The target is integration host factor subunit beta, a bacterial protein.

Target sequence: MTKSELISRLAARFPQLVTKDAELSVKMILDAMAKSLTEGQRIEIRGFGSFDLNYRPPRIGRNPKSGEKVHVPEKYVPHFKAGKEMRERVDYQKD

Starting antibody Fv, with heavy (HC) and light (LC) chains each numbered sequentially: VH: QVQLVQSGAELKKPGSSVKVSCKASGYTFTDYSMNWVKQAPGQGLEWIGRIFPHDGITHYNQDFKDKATLTVDKSTNTAYMELSSLRSEDTAVYYCARNVDNRLKDWGQGTLVTVSS VL: DIQMTQSPSTLSASVGDRVTITCKASENVRNYLSWYQQKPGKAPKLLIYGASTLQTGVPSRFSGSGSGTDFTLTISSLQPDDFATYYCGQNRGLLVTFGQGTKVEVK

Predicted starting complex, target first:
């Protein structure tokens, strides 16, 4: 499902929302989540899961084309962790 | 051996600005974020923000967003903190500190900034 | 923002005493908790990181414990060199916050 599909589903479910308002609503939610993660804060959505930052230390990598050593600096990367309810809903072995 | 050497003490008037430097040696400067910490006289430690030298991305404590500006010069392995619109409550010792694996491992010696009329 | 609360604010102790300092986080910081020592006129010095891992060169009389929100620094037998101010600091993700400090002074 893409962002555009999500907007379309929202607009279809709530006919009183013009498509522009549905678009702005989705954008505002996603922007708030992105801002929180960029500021290093955790996102927790009960019944769904959480987004957090994982630390990755610096390392020496290699440019795959030239073979030259490349410093990869430390970084913090977003990581989604599914909550219990979501893990149970997507468990293929229970189907 | 990792060293962080800060610029000397500053005596400033209210309303002016100051730029504190932190020169790094003994490691790859662009690999680790540099952090800045305030300690007012007789007070505890207060984190100001951090900068990633490789791309210049910064993150600030909300209380310092309109007070501090963090920059780097990769050619000299030097981090900078500029404090604007100085007031008496900005009088403090300011430290730079290098982040390593989610800890502030290496600290500069501190820079005293005094703001008086 | 994650707030860190240390107790006590001041602690009087004698050489040889077991000293315990606590730190409470307002949110779960997992094990991203460090302890720092600071003496007058000096920069802070890292003692413990990851809640319980001793920084290289730190005496084994220092230990840390806890996870999530409740953390403890213990000095098993206080030495003259240990009279100082101690800070906890959380570094989960990109934000850092410190406790207000605990001064350990001569009884």
């Amino acid at each position: 499902m893409t962002k555009s599909e999500l907007i379309s589903r929202l607009a279809a479910r709530f006919p009183q929302l013009v498509t522009k308002d549905a678009e702005l609503s989705v954008k505002m939610i996603l922007d708030a989540m992105a801002k929180s993660l960029t500021e290093g804060q955790r996102i927790e959505i009960r019944g769904f899961g959480s987004f957090d930052l994982n630390y990755r230390p610096p390392r020496i990598g290699r440019n795959p084309k030239s073979g030259e050593k490349v410093h990869v600096p430390e970084k913090y990367v977003p990581h989604f962790k599914a909550g219990k309810e979501m893990r149970e809903r997507v468990d293929y072995q229970k189907d | 051996q990792v060293q962080l050497v800060q610029s000397g003490a500053e005596l400033k008037k209210p309303g002016s600005s100051v730029k504190v430097s932190c020169k790094a040696s003994g490691y790859t400067f662009t690999d680790y974020s540099m952090n800045w910490v305030k300690q007012a006289p007789g007070q505890g430690l207060e984190w100001i923000g951090r900068i990633f030298p490789h791309d210049g991305i910064t993150h600030y404590n909300q209380d310092f967003k309109d007070k501090a500006t963090l920059t780097v010069d990769k050619s000299t392995n030097t981090a900078y903190m500029e404090l604007s619109s100085l007031r008496s409550e900005d009088t403090a010792v300011y430290y730079c500190a290098r982040n390593v694996d989610n800890r502030l491992k290496d600290w500069g010696q501190g820079t005293l900034v005094t703001v008086s009329s | 923002d994650i707030q860190m609360t240390q107790s006590p604010s001041t602690l009087s102790a004698s050489v040889g005493d077991r000293v315990t300092i606590t730190c409470k986080a307002s949110e779960n910081v997992r094990n991203y908790l460090s302890w720092y020592q600071q003496k007058p006129g000096k920069a802070p010095k890292l003692l413990i990181y990851g809640a319980s891992t001793l920084q290289t060169g730190v005496p084994s009389r220092f230990s840390g414990s806890g996870s999530g929100t409740d953390f403890t620094l213990t000095i098993s037998s206080l030495q003259p060199d240990d009279f100082a101010t101690y800070y906890c600091g959380q570094n989960r993700g990109l934000l850092v916050t410190f406790g207000q400090g605990t001064k350990v002074e001569v009884k």

All structures and outcomes here are computed predictions, and none has been checked by experiment.

HC D101, in CDR-H3, lies against target Y55 and forms a backbone hydrogen bond with it. After HC D101N, how well does this binder bind?

Prediction: Probably about as well as before. Asparagine keeps both interactions, suggesting that the negative charge is dispensable. Elsewhere, LC L95 loses touch with target E39. The starting design remains the current lead.

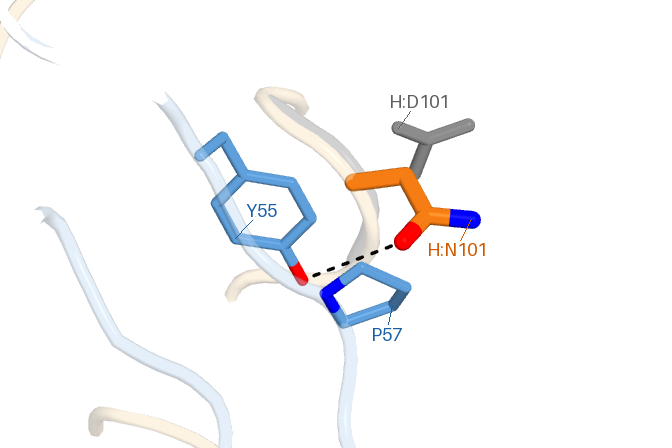
HC D101N near target Y55 and P57, with the old side chain gray, the new one orange and target residues blue. Only one of the repeated predictions is pictured each time, with dashes for its possible hydrogen bonds; some don't hold up in repeat predictions, and the text doesn't count them.

LC L94, in CDR-L3, nestles against target T38, L53 and Y76. Evaluate LC L94Y: better binder, worse binder, or equivalent?

Prediction: Much worse binder. The mutant cannot be placed reliably on the target, so its contacts are unknown. Tyrosine may be too bulky or polar for this spot. Leucine stays.

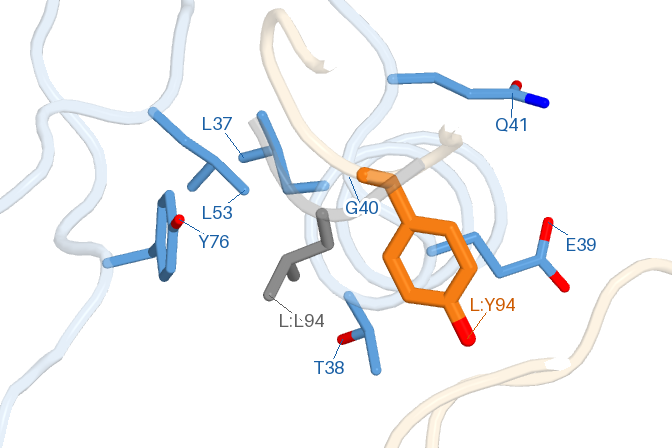
LC L94Y near target T38, L53 and Y76.

HC T28, in CDR-H1, touches target H71. HC N102, in CDR-H3, rests on target Y55 and hydrogen-bonds to target Y76. LC E27, in CDR-L1, has no steady contact. Does HC T28N + HC N102H + LC E27K bring a gain of affinity?

Prediction: Yes, modelled affinity improves, and this mutant becomes the current lead. HC N28 adds a hydrogen bond to target H71, while HC H102 stays on target Y55 but loses the bond to Y76. LC K27 forms a salt bridge with target E39 and touches Q41.

Nearby, LC D1 and N28 gain backbone hydrogen bonds to target E39 and Q41 respectively, although D1 brings like charges together and LC L95 loses contact with E39. The charge reversal plausibly suits the acidic E39, but no single substitution can be credited.

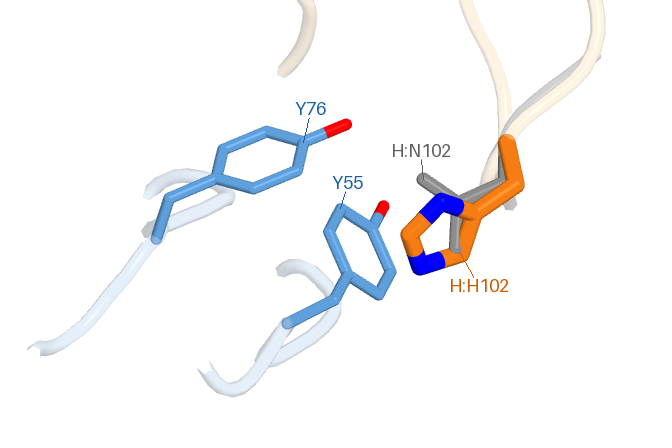
HC N102H beside target Y55 and Y76.

In CDR-L3, LC G93 grazes target T38, E39, G40, L53 and Y76. LC L94 holds its place against target T38, L53 and Y76, with a backbone-to-backbone hydrogen bond to T38, which LC L95 also touches. After LC G93L + L94R + L95M, how well does this binder bind?

Prediction: Probably far less well than before. No dependable binding arrangement emerges. Crowding at the glycine position or a charge in leucine's greasy niche could be responsible, but the effects cannot be separated. The current lead stands.

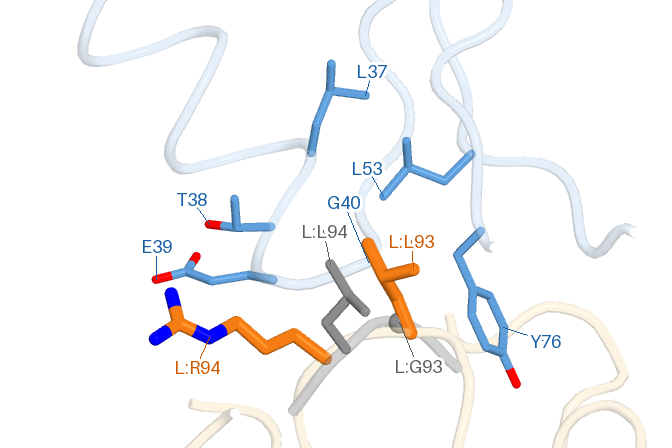
LC G93L and L94R near target T38, L53 and Y76.

LC N28, in CDR-L1, makes a backbone hydrogen bond with target Q41. Evaluate LC N28H: better binder, worse binder, or equivalent?

Prediction: Equivalent. Histidine preserves the bond, as fits an interaction that relies on the main chain. Asparagine is retained.

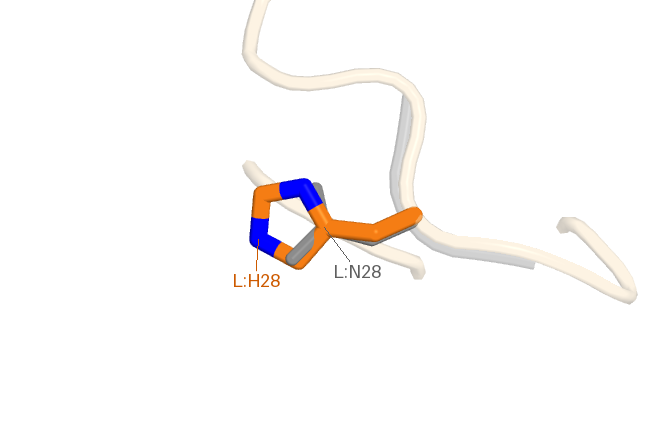
LC N28H, with no target residue close enough to be drawn.

LC R92, in CDR-L3, leans on target G40 and Q41 and hydrogen-bonds to the G40 backbone. Is LC R92V a gain-of-affinity substitution?

Prediction: Yes, computed affinity improves, making this the current lead. Valine gives up the hydrogen bond and only brushes target E39, G40 and Q41, so new contacts do not explain the gain. The arginine sat near target R42 in the starting design, and removing its charge may relieve repulsion.

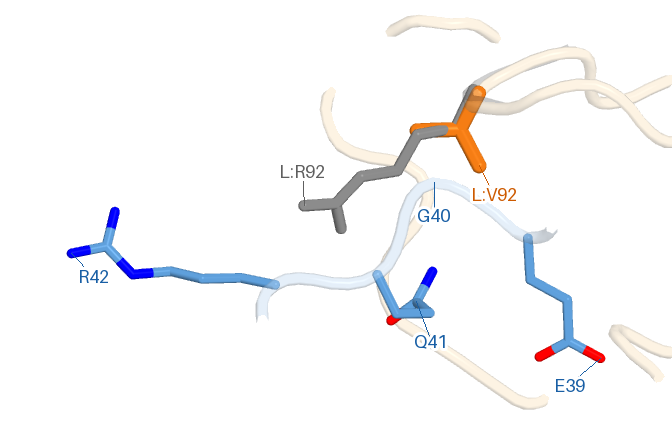
LC R92V beside target E39, G40, Q41 and R42.

LC L94 still contacts target T38, L53 and Y76. After LC L94S, how well does this binder bind?

Prediction: Probably far less well than before. Serine keeps the backbone bond and contact with target T38 but no longer reaches L53 or Y76. New contacts of HC H102 with target Y76 and LC V92 with target G40 do not compensate. Leucine's hydrophobic bulk appears essential, and it stays.

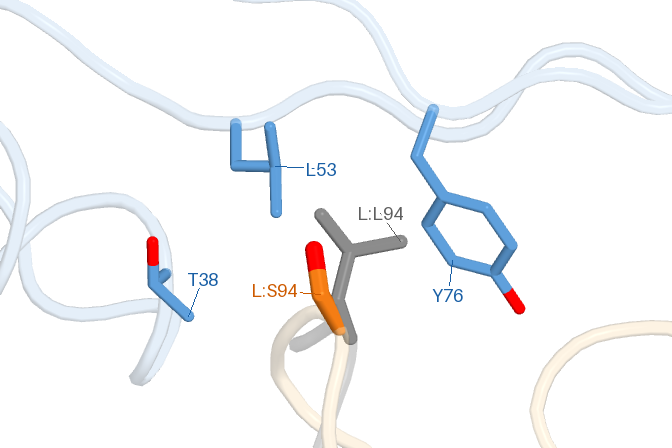
LC L94S with target T38, L53 and Y76.

LC N28 retains its backbone hydrogen bond with target Q41. Evaluate LC N28Q: better binder, worse binder, or equivalent?

Prediction: Equivalent. The longer amide keeps the same bond, again suggesting that the side chain matters little. The current lead is unchanged.

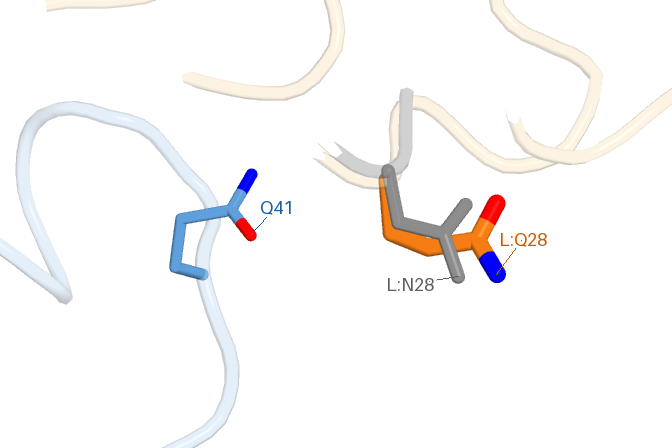
LC N28Q near target Q41.

HC H102 rests against target Y55. Is HC H102E a gain-of-affinity substitution?

Prediction: No, it is expected to reduce affinity. Glutamate still touches target Y55, but neighboring HC D101 stops lying against that residue. Adjacent negative charges may unsettle the loop, and a carboxylate is probably a poorer partner for an aromatic ring. Histidine stays.

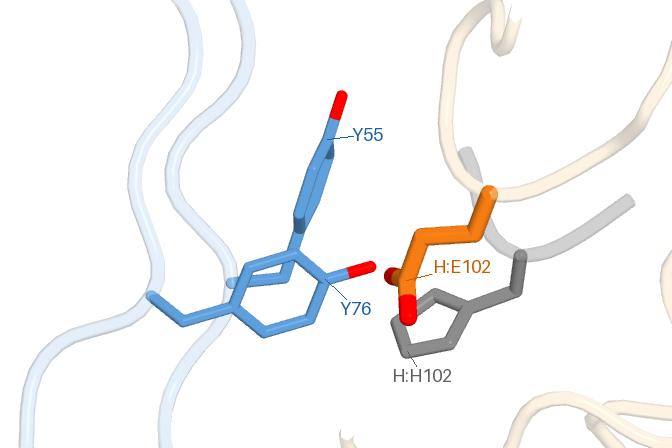
HC H102E beside target Y55 and Y76.

LC L94 sits among target T38, L53 and Y76, its backbone bonded to T38. After LC L94F, how well does this binder bind?

Prediction: Probably less well than before. Phenylalanine preserves these interactions, and HC H102 gains contact with target Y76, so the contacts alone do not explain the decline. Taken with tyrosine and serine, the result suggests a site that needs a nonpolar group but fits branched leucine better than a flat ring. Leucine is kept.

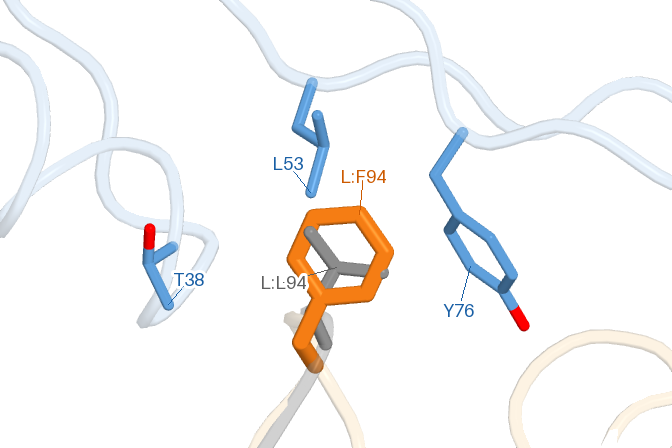
LC L94F with target T38, L53 and Y76.

HC D101 lies against target Y55 and shares a backbone hydrogen bond with it. Evaluate HC D101K: better binder, worse binder, or equivalent?

Prediction: Worse binder. Lysine touches target Y55, but the hydrogen bond is gone. Since neutral asparagine was tolerated, the likely trouble is lysine's length or positive charge shifting the loop. Aspartate stays.

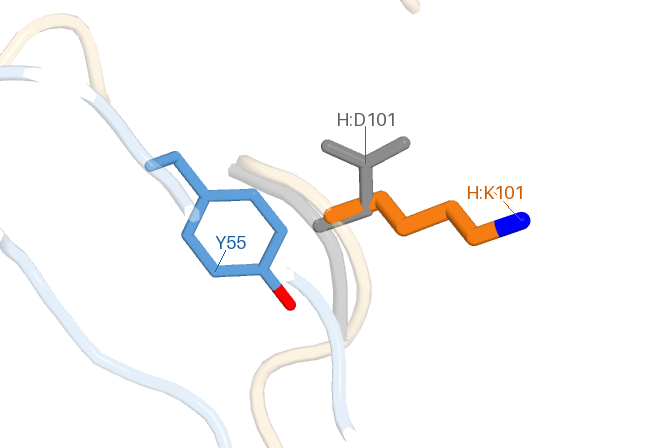
HC D101K beside target Y55.

In the current lead, HC N99 of CDR-H3 only skims target E74 and Y76. Is HC N99H a gain-of-affinity substitution?

Prediction: Yes, modelled affinity improves, and the mutant becomes the current lead. Histidine hydrogen-bonds to target E74 and Y76 and settles against Y55. HC R50 also gains a salt bridge with target E74 and presses against Y76. The larger polar ring seems to bridge a gap that asparagine spanned poorly.

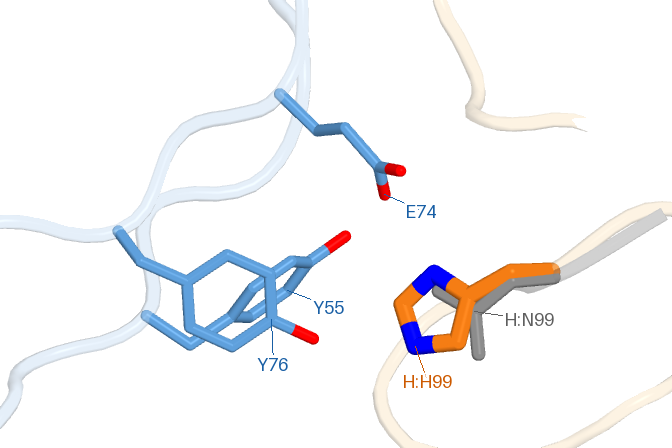
HC N99H among target Y55, E74 and Y76.

HC Y32, in CDR-H1, rests on target P58. After HC Y32W, how well does this binder bind?

Prediction: Probably about as well as before. Tryptophan meets the same proline and finds no new partner, so either aromatic ring seems adequate. Tyrosine is retained.

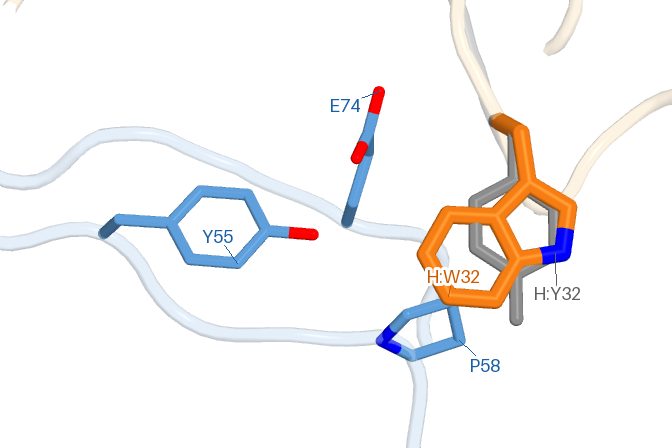
HC Y32W near target Y55, P58 and E74.

HC H54, in CDR-H2, touches target P73. Evaluate HC H54S: better binder, worse binder, or equivalent?

Prediction: Equivalent. Serine still reaches target P73, suggesting that the ring adds little. The current lead keeps histidine.

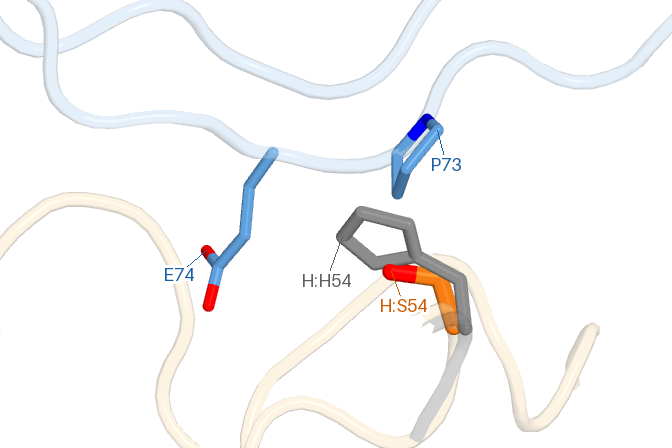
HC H54S near target P73 and E74.

LC N91, in CDR-L3, makes only glancing contact with target Y76. Is LC N91A a gain-of-affinity substitution?

Prediction: No, computed affinity is essentially unchanged. Alanine has no steady target contact, so the original touch probably contributes little. Asparagine stays.

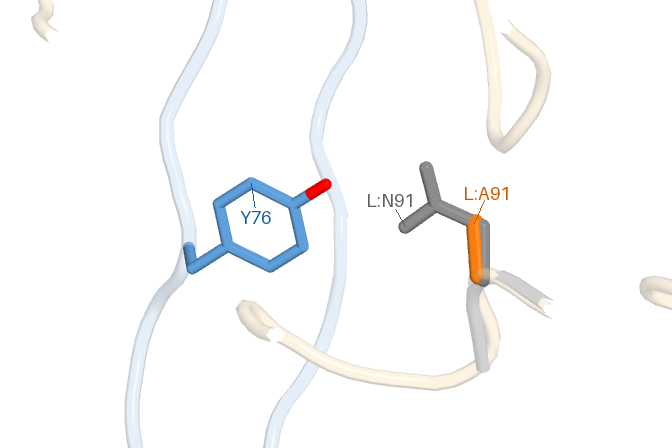
LC N91A near target Y76.

The best design overall carries HC T28N + N99H + N102H and LC E27K + R92V. It is predicted to bind far better than the starting design, with a confidently modelled interface.

Final sequence: VH: QVQLVQSGAELKKPGSSVKVSCKASGYNFTDYSMNWVKQAPGQGLEWIGRIFPHDGITHYNQDFKDKATLTVDKSTNTAYMELSSLRSEDTAVYYCARHVDHRLKDWGQGTLVTVSS VL: DIQMTQSPSTLSASVGDRVTITCKASKNVRNYLSWYQQKPGKAPKLLIYGASTLQTGVPSRFSGSGSGTDFTLTISSLQPDDFATYYCGQNVGLLVTFGQGTKVEVK

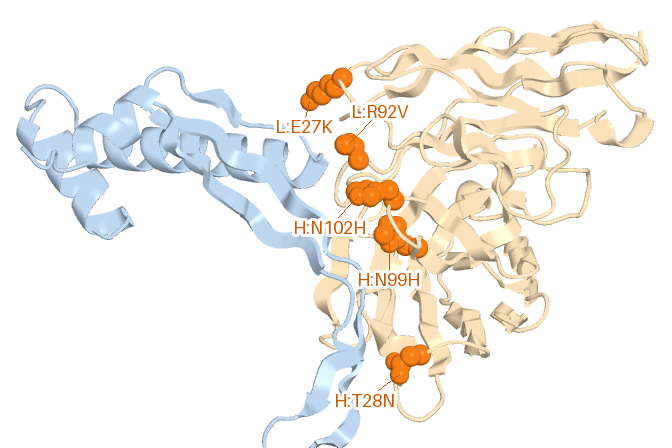
The final complex, with the target pale blue, the binder pale orange and side chains that differ from the start as orange spheres.

The predictions favor a binder that engages target Y55, E74 and Y76 with both rings and hydrogen bonds. Histidine at HC 99 does both, supported by HC R50 and F52 around target E74 and Y76, and by hydrogen bonds from HC D31 and S33 to E74. Beside target Y55, the models favor a short aspartate or asparagine at HC 101 over lysine, and histidine at HC 102 over glutamate.

The patch formed by target T38, L53 and Y76 appears the most demanding. It favors leucine at LC 94, and small polar or aromatic replacements there are best avoided. Near target E39 to R42, valine is preferred to arginine at LC 92. LC K27 facing target E39 and HC N28 facing target H71 look well matched, though their benefit is predicted only jointly with HC H102. LC 28, LC 91, HC 32 and HC 54 tolerate the substitutions tried, with no predicted gain.